The target is UPF0122 protein CVV56_07550, from the Terrabacteria group.

Target sequence: MDKDLDKKIRIHQLYDLYGALLTEKQKTAFEYYYLDDYSLSEIAEILKVSRNAIHEQITIAATYLEDYEHKLGLLSNREKLSKLIEKFKKLSNHNDDLLAFIHELEIME

Starting nanobody, numbered sequentially along the chain: QVQLVETGGGLVQPGGSLRLSCTASGFTVIRYIMTWYRQAPGKQRELVAVIYPGSNRTNYTDSVRGRFTISRDNTKNMVYLQMNSLKPEDTAVYYCNVYGYDSWGQGTQVTVSS

All structures and binding effects here are computed, not measured, and may be mistaken.

The first design makes two swaps in the nanobody's CDR2 loop, Y52L and R57V. Y52 rests against the target's I9 and H12, while R57 touches L35 and forms a salt bridge with D36. Predicted binding is much weaker, and no reliable pose emerges. Losing an aromatic ring and a charge pair together may leave this loop too little to hold.

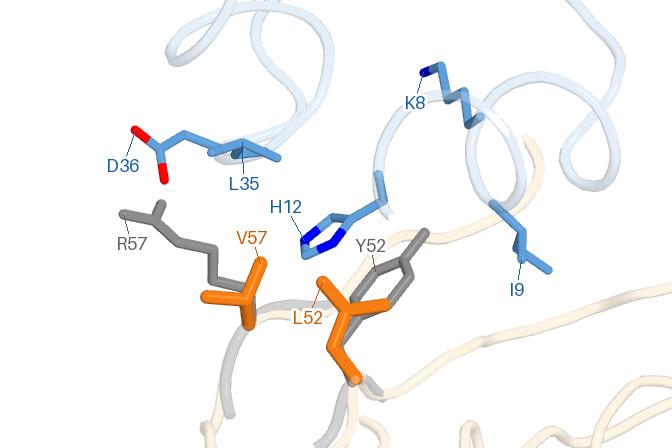
Y52L and R57V laid onto the earlier pose near the target's I9, H12, L35 and D36, with old side chains gray, new ones orange and target residues blue. Dashes in these pictures mark polar contacts in a single prediction; the text counts only contacts that most of the models share.

Next, Y52S is paired with N59R. The nanobody's N59, also in CDR2, touches the target's L5 and K8 and hydrogen-bonds to D37 and the backbone of Y34. Predicted affinity falls sharply, with no dependable placement. Serine probably cannot cover the tyrosine's patch, and arginine may be repelled by the target's K8.

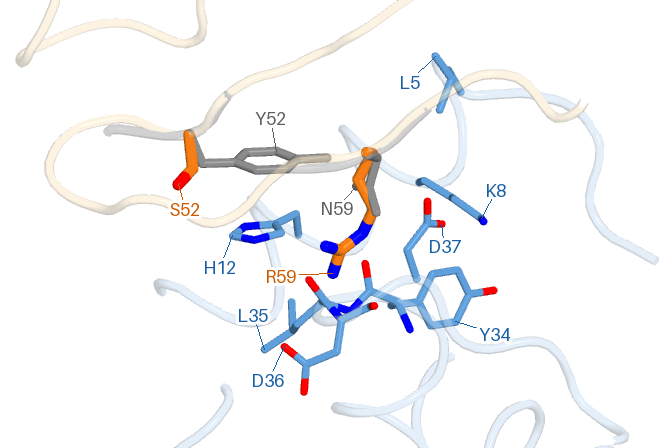
N59R and Y52S overlaid on the earlier pose, near the target's K8, H12, Y34 and D37.

G26D and V29T change two CDR1 residues that have no steady contact with the target. This design comes out ahead in the prediction and becomes the baseline. Neither new residue makes a steady contact either. Elsewhere, the nanobody's R57 gains a contact with the target's H12, and its Y99 stops packing against D6. These small shifts do not clearly explain the gain.

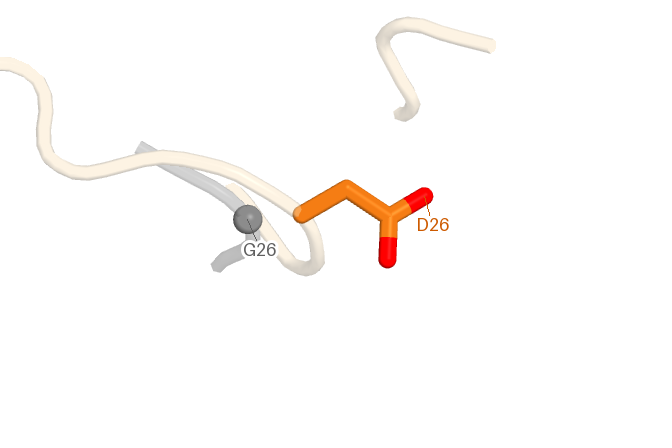
G26D, with no target residue close enough to draw.

R57V now comes with Y99D in CDR3. R57 lies against the target's H12 and L35 and pairs with D36, while Y99 hydrogen-bonds to D6 and touches I9. Predicted affinity decreases steeply, and the complex has no convincing pose. Valine cannot form the salt bridge, and aspartate would put a negative charge beside the target's D6, so either swap could be responsible.

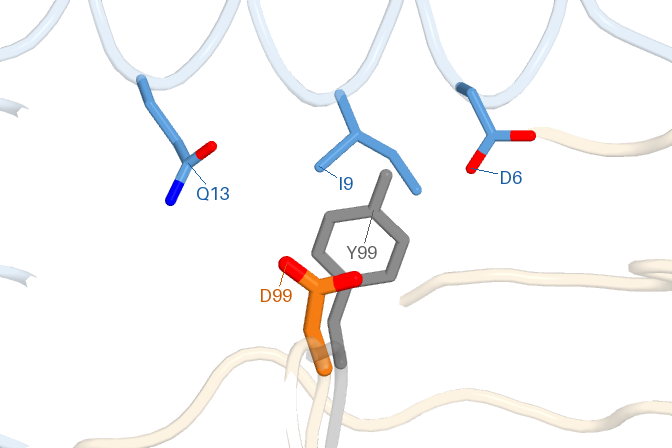
Y99D laid onto the earlier pose beside the target's D6, I9 and Q13.

Two CDR3 neighbors change in G100N and Y101W. G100 has no lasting contact, and Y101 only grazes the target's S82 and E86. Predicted binding is stronger, so both swaps join the baseline. The backbone of N100 hydrogen-bonds to the target's K83, while W101 bonds to S82 and lies against E86. Three more nanobody residues engage the target: V2 with K89, Y32 with E106, and D102 in a salt bridge with K83. Tryptophan's broad ring and hydrogen-bond donor plausibly suit this helix, though the two swaps cannot be credited separately.

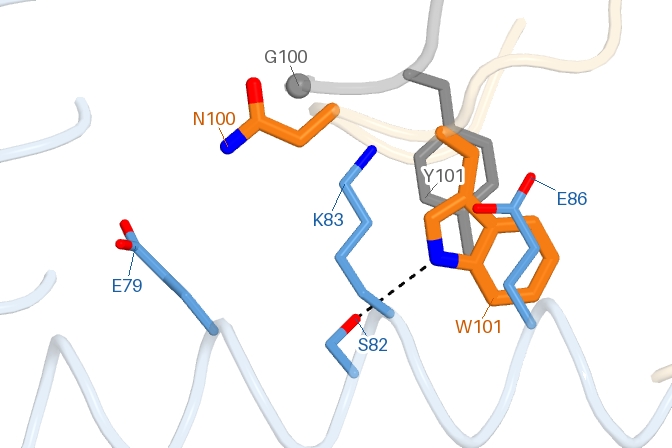
Y101W and G100N beside the target's E79, S82, K83 and E86.

In CDR1, Y32K and I33Q replace a tyrosine that hydrogen-bonds to the target's E106 and an isoleucine that touches Q13. Predicted affinity rises, making this the new baseline. K32 forms salt bridges with E106 and E109, and Q33 adds a hydrogen bond while still touching Q13. The nanobody's D26 now pairs with the target's K89, and its T28 bonds to K89 and E106, although R31 loses contact with the target's I107 and N59 with L5. Better matching of charges and polar groups is the likely benefit.

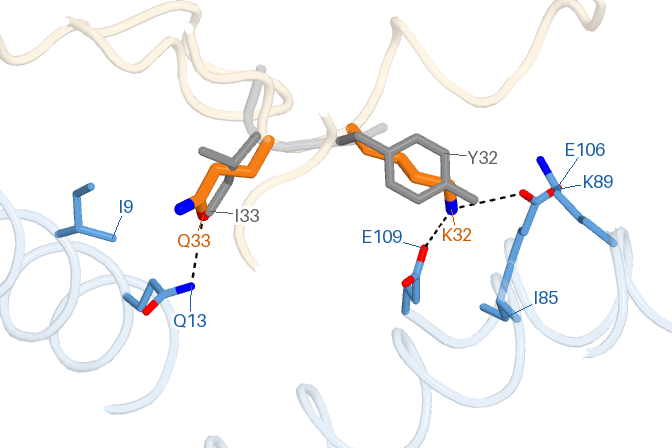
Y32K and I33Q with the target's Q13, K89, E106 and E109.

Y52F and R57N remove the hydroxyl from the ring that lies on the target's I9 and H12, and shorten the side chain that reaches D36. The design comes out far behind in the prediction, without a trustworthy pose. Phenylalanine preserves the ring, so suspicion falls on the lost salt bridge, but the hydroxyl may matter too.

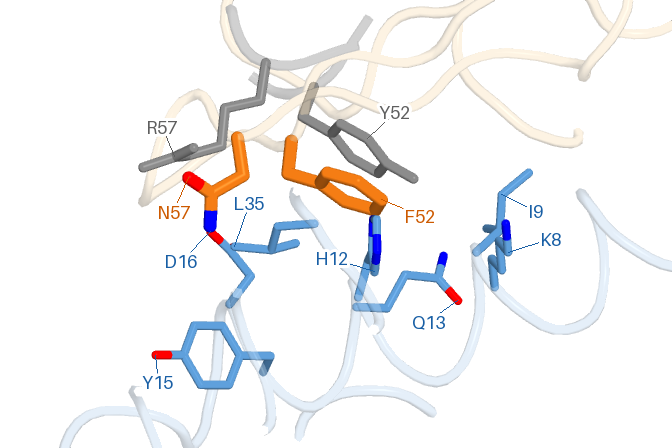
Y52F and R57N near the target's I9, H12, Y15 and L35.

Y52K is tried with V98Y, exchanging the ring on the target's I9 and H12 along with a CDR3 valine that just brushes S82. Predicted binding is far weaker, and no pose is well supported. Lysine seems a poor partner for hydrophobic I9, and tyrosine may be too bulky at 98.

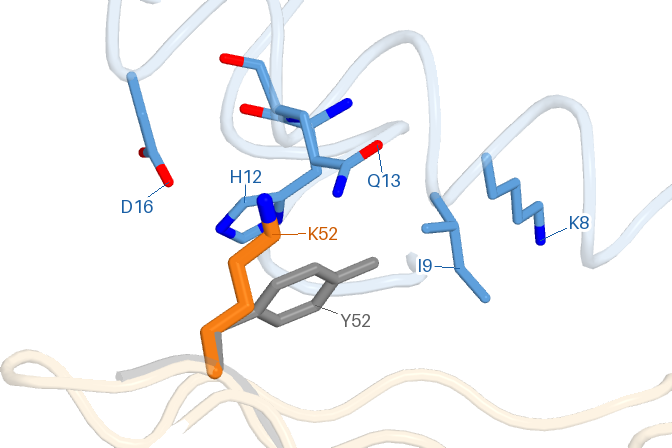
Y52K overlaid on the earlier pose near the target's K8, I9, H12 and D16.

Another design combines Y52L, at the same I9 and H12 patch, with S103N. The nanobody's S103, in CDR3, hydrogen-bonds to the target's E86 through both backbone and side chain. There is a large decrease in predicted affinity. The pose shifts, putting L52 against the target's T63, Y64 and D67, and N103 has no steady partner. The nanobody also loses its R57 salt bridge to D36, a T29 bond to K89 and an L47 contact with D6. L52's new contacts probably reflect a displaced binder more than a useful site.

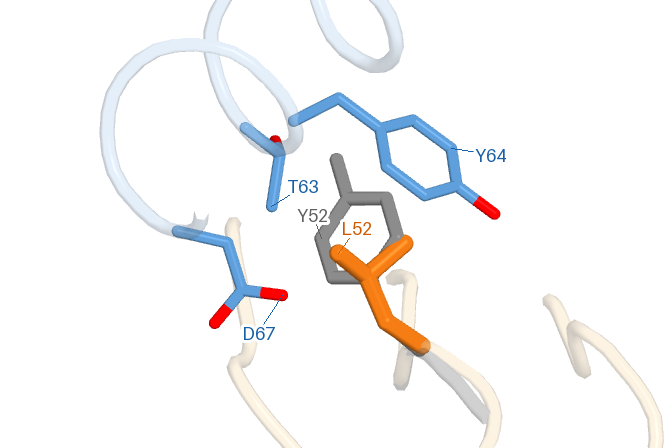
Y52L beside the target's T63, Y64 and D67, with the old binder laid onto the new pose.

R57E and W101L alter separate patches. R57 pairs with the target's D36, while W101 in this baseline covers I85 and E86 and bonds to both the side chain and backbone of S82. Predicted affinity drops heavily, leaving no credible pose. Glutamate would likely repel D36, and leucine has no side-chain donor for S82.

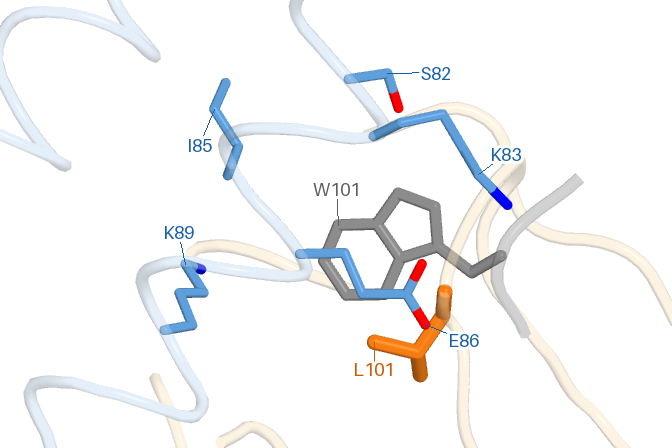
W101L laid onto the earlier pose by the target's S82, I85 and E86.

Y52H and W101Y each trade one aromatic for another, the first on the target's I9 and H12, the second on S82, I85 and E86. Predicted binding is weaker. H52 keeps both of its contacts, but Y101 retains only E86, and the nanobody's L47 leaves the target's D6. The missing S82 bonds and I85 contact suggest that tyrosine fills position 101 less well, though histidine may share the cost.

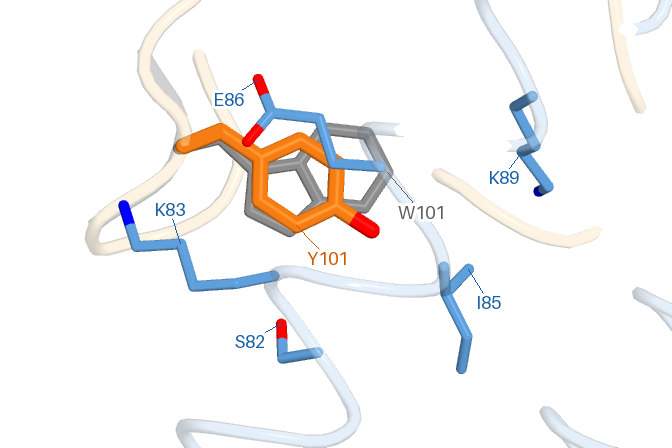
W101Y with the target's S82, K83, I85 and E86.

With K32N and V98H, the swaps fall on the lysine bridging the target's E106 and E109 and the valine at the edge of S82. The prediction puts this design far behind. N32 makes a hydrogen bond to E106 but no salt bridges, and H98 still only skims S82. The nanobody's R65 moves away from the target's like-charged K8, which should if anything help. The lost charge at 32 is the clearest explanation.

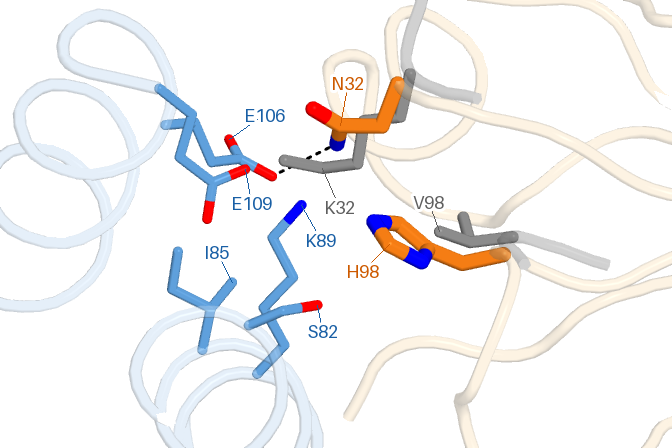
K32N and V98H near the target's S82, E106 and E109.

K32D and Q33F change that same lysine and the glutamine bonded to the target's Q13. Predicted affinity falls a long way. D32 finds no steady contact, and F33 touches I9, H12 and Q13 without a hydrogen bond. The nanobody's N59 regains the target's L5, but its D26 and T28 lose their links to K89, and T28 its bond to E106. An acid facing two glutamates probably unsettles CDR1 more than the added packing can offset.

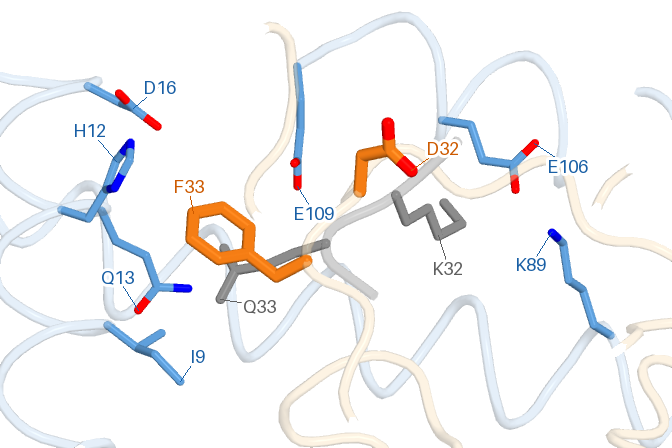
Q33F and K32D among the target's I9, H12, Q13, E106 and E109.

D26R and T29Y replace two CDR1 residues that both engage the target's K89, by a salt bridge and a hydrogen bond respectively. Predicted affinity decreases. R26 reaches other target residues, pairing with D96, touching L99 and bonding to the backbone of N93, while Y29 hardly meets K89. The nanobody's N59 returns to L5, but T28 loses both hydrogen bonds and L47 leaves D6. Arginine's new partners apparently do not make up for the network around K89.

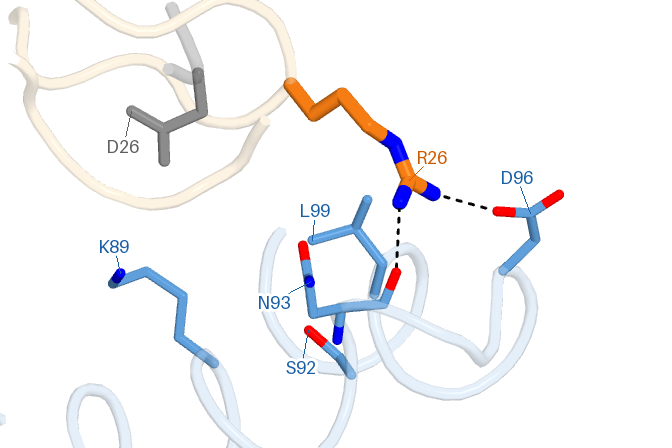
D26R near the target's K89, N93, D96 and L99.

D26G and W101Y restore two starting residues, in place of the aspartate paired with the target's K89 and the tryptophan on S82, I85 and E86. Predicted binding is much weaker. G26 bonds to K89 through its backbone, and Y101 again touches only E86. The nanobody's L47 gains the target's I9, but V2 loses K89 and T28 loses both bonds. The drop exceeds that of the earlier design containing W101Y, hinting that D26 now contributes, although that design also carried Y52H.

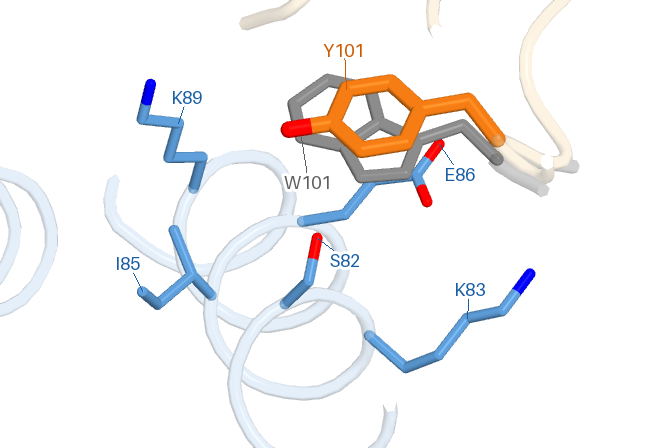
W101Y beside the target's S82, I85, E86 and K89.

Y99N and D102S both sit in CDR3. Y99 bonds to the target's D6 and touches I9. D102 pairs with K83 and bonds through its backbone to E86, despite sharing that residue's charge. The design lands far behind in the prediction, with no reliable pose. Any relief from repulsion with E86 seems outweighed by losing the ring, the salt bridge or both.

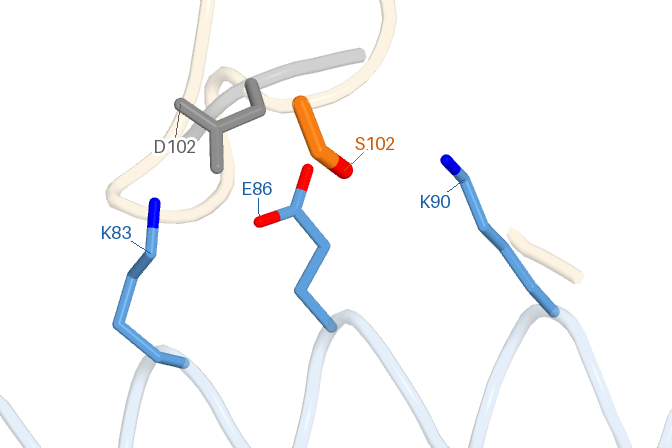
D102S overlaid on the earlier pose near the target's K83, E86 and K90.

Q33L and N100Q alter the nanobody's glutamine bonded to the target's Q13 and the asparagine whose backbone bonds to K83. Predicted affinity decreases markedly. L33 touches Q13 without a hydrogen bond, while Q100 keeps the backbone bond. The nanobody's N59 regains the target's L5, but T29 loses K89, L47 loses D6, and W101 loses its bond to the backbone of S82. Several small losses may add up, though they do not fully explain so large a drop.

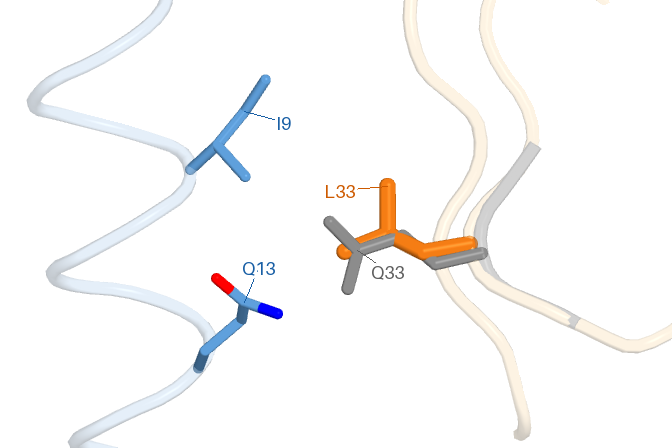
Q33L next to the target's I9 and Q13.

R57E is combined with V98T, changing the arginine on the target's H12, L35 and D36 and the valine that grazes S82. Predicted binding is far weaker, and no dependable pose appears. Threonine is close to valine in size, so the reversed charge beside D36 is the likelier cause.

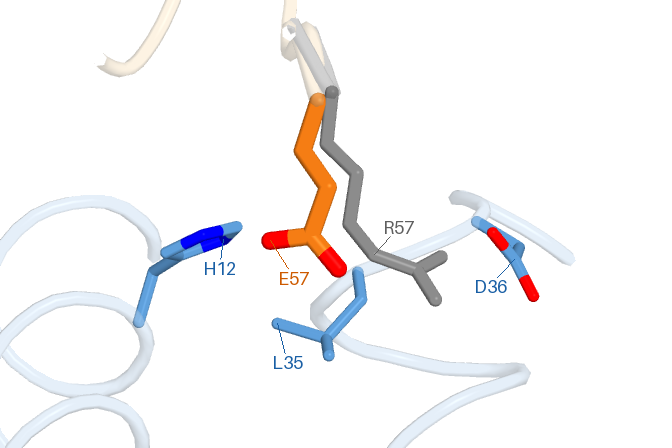
R57E laid onto the earlier pose by the target's H12, L35 and D36.

The best design overall carries G26D, V29T, Y32K, I33Q, G100N and Y101W. Its predicted binding is much stronger than that of the starting nanobody, and its interface is modelled with confidence.

Final sequence: QVQLVETGGGLVQPGGSLRLSCTASDFTTIRKQMTWYRQAPGKQRELVAVIYPGSNRTNYTDSVRGRFTISRDNTKNMVYLQMNSLKPEDTAVYYCNVYNWDSWGQGTQVTVSS

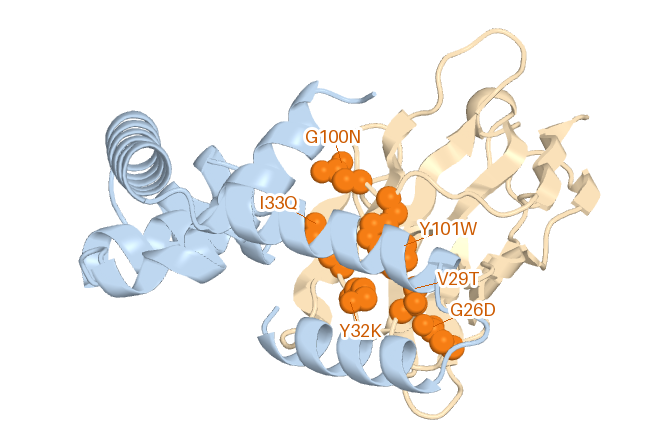
The whole final complex, with the target pale blue, the binder pale orange and side chains that differ from the start as orange spheres.

The predictions favor a binder that holds both ends of this target's chain, with the caveat that every swap was tested in a pair. Toward the N-terminus, they favor the nanobody's Y52 on the target's I9 and H12, Y99 on D6 and I9, and a long, positive R57 reaching D36. Every design that replaces R57 loses a reliable pose, and of the Y52 replacements only histidine is seen to keep the original contacts. At 33, a glutamine that can hydrogen-bond to the target's Q13 appears preferable to a hydrophobic side chain.

Toward the C-terminus, the predictions favor complementary charges: the nanobody's K32 against the target's E106 and E109, D26 against K89, and D102 against K83. Small hydroxyl side chains support them, with T28 and T29 bonding to the target's K89 and S103 to E86. Position 101 seems to need tryptophan's breadth and its bonds to S82, alongside N100.

The predictions argue against acids at nanobody positions 32, 57 and 99, smaller side chains at 101, and giving up the polar network around the target's K89 for new contacts elsewhere. V98 is also best kept, since no design that changes it gains, although its own role remains unresolved.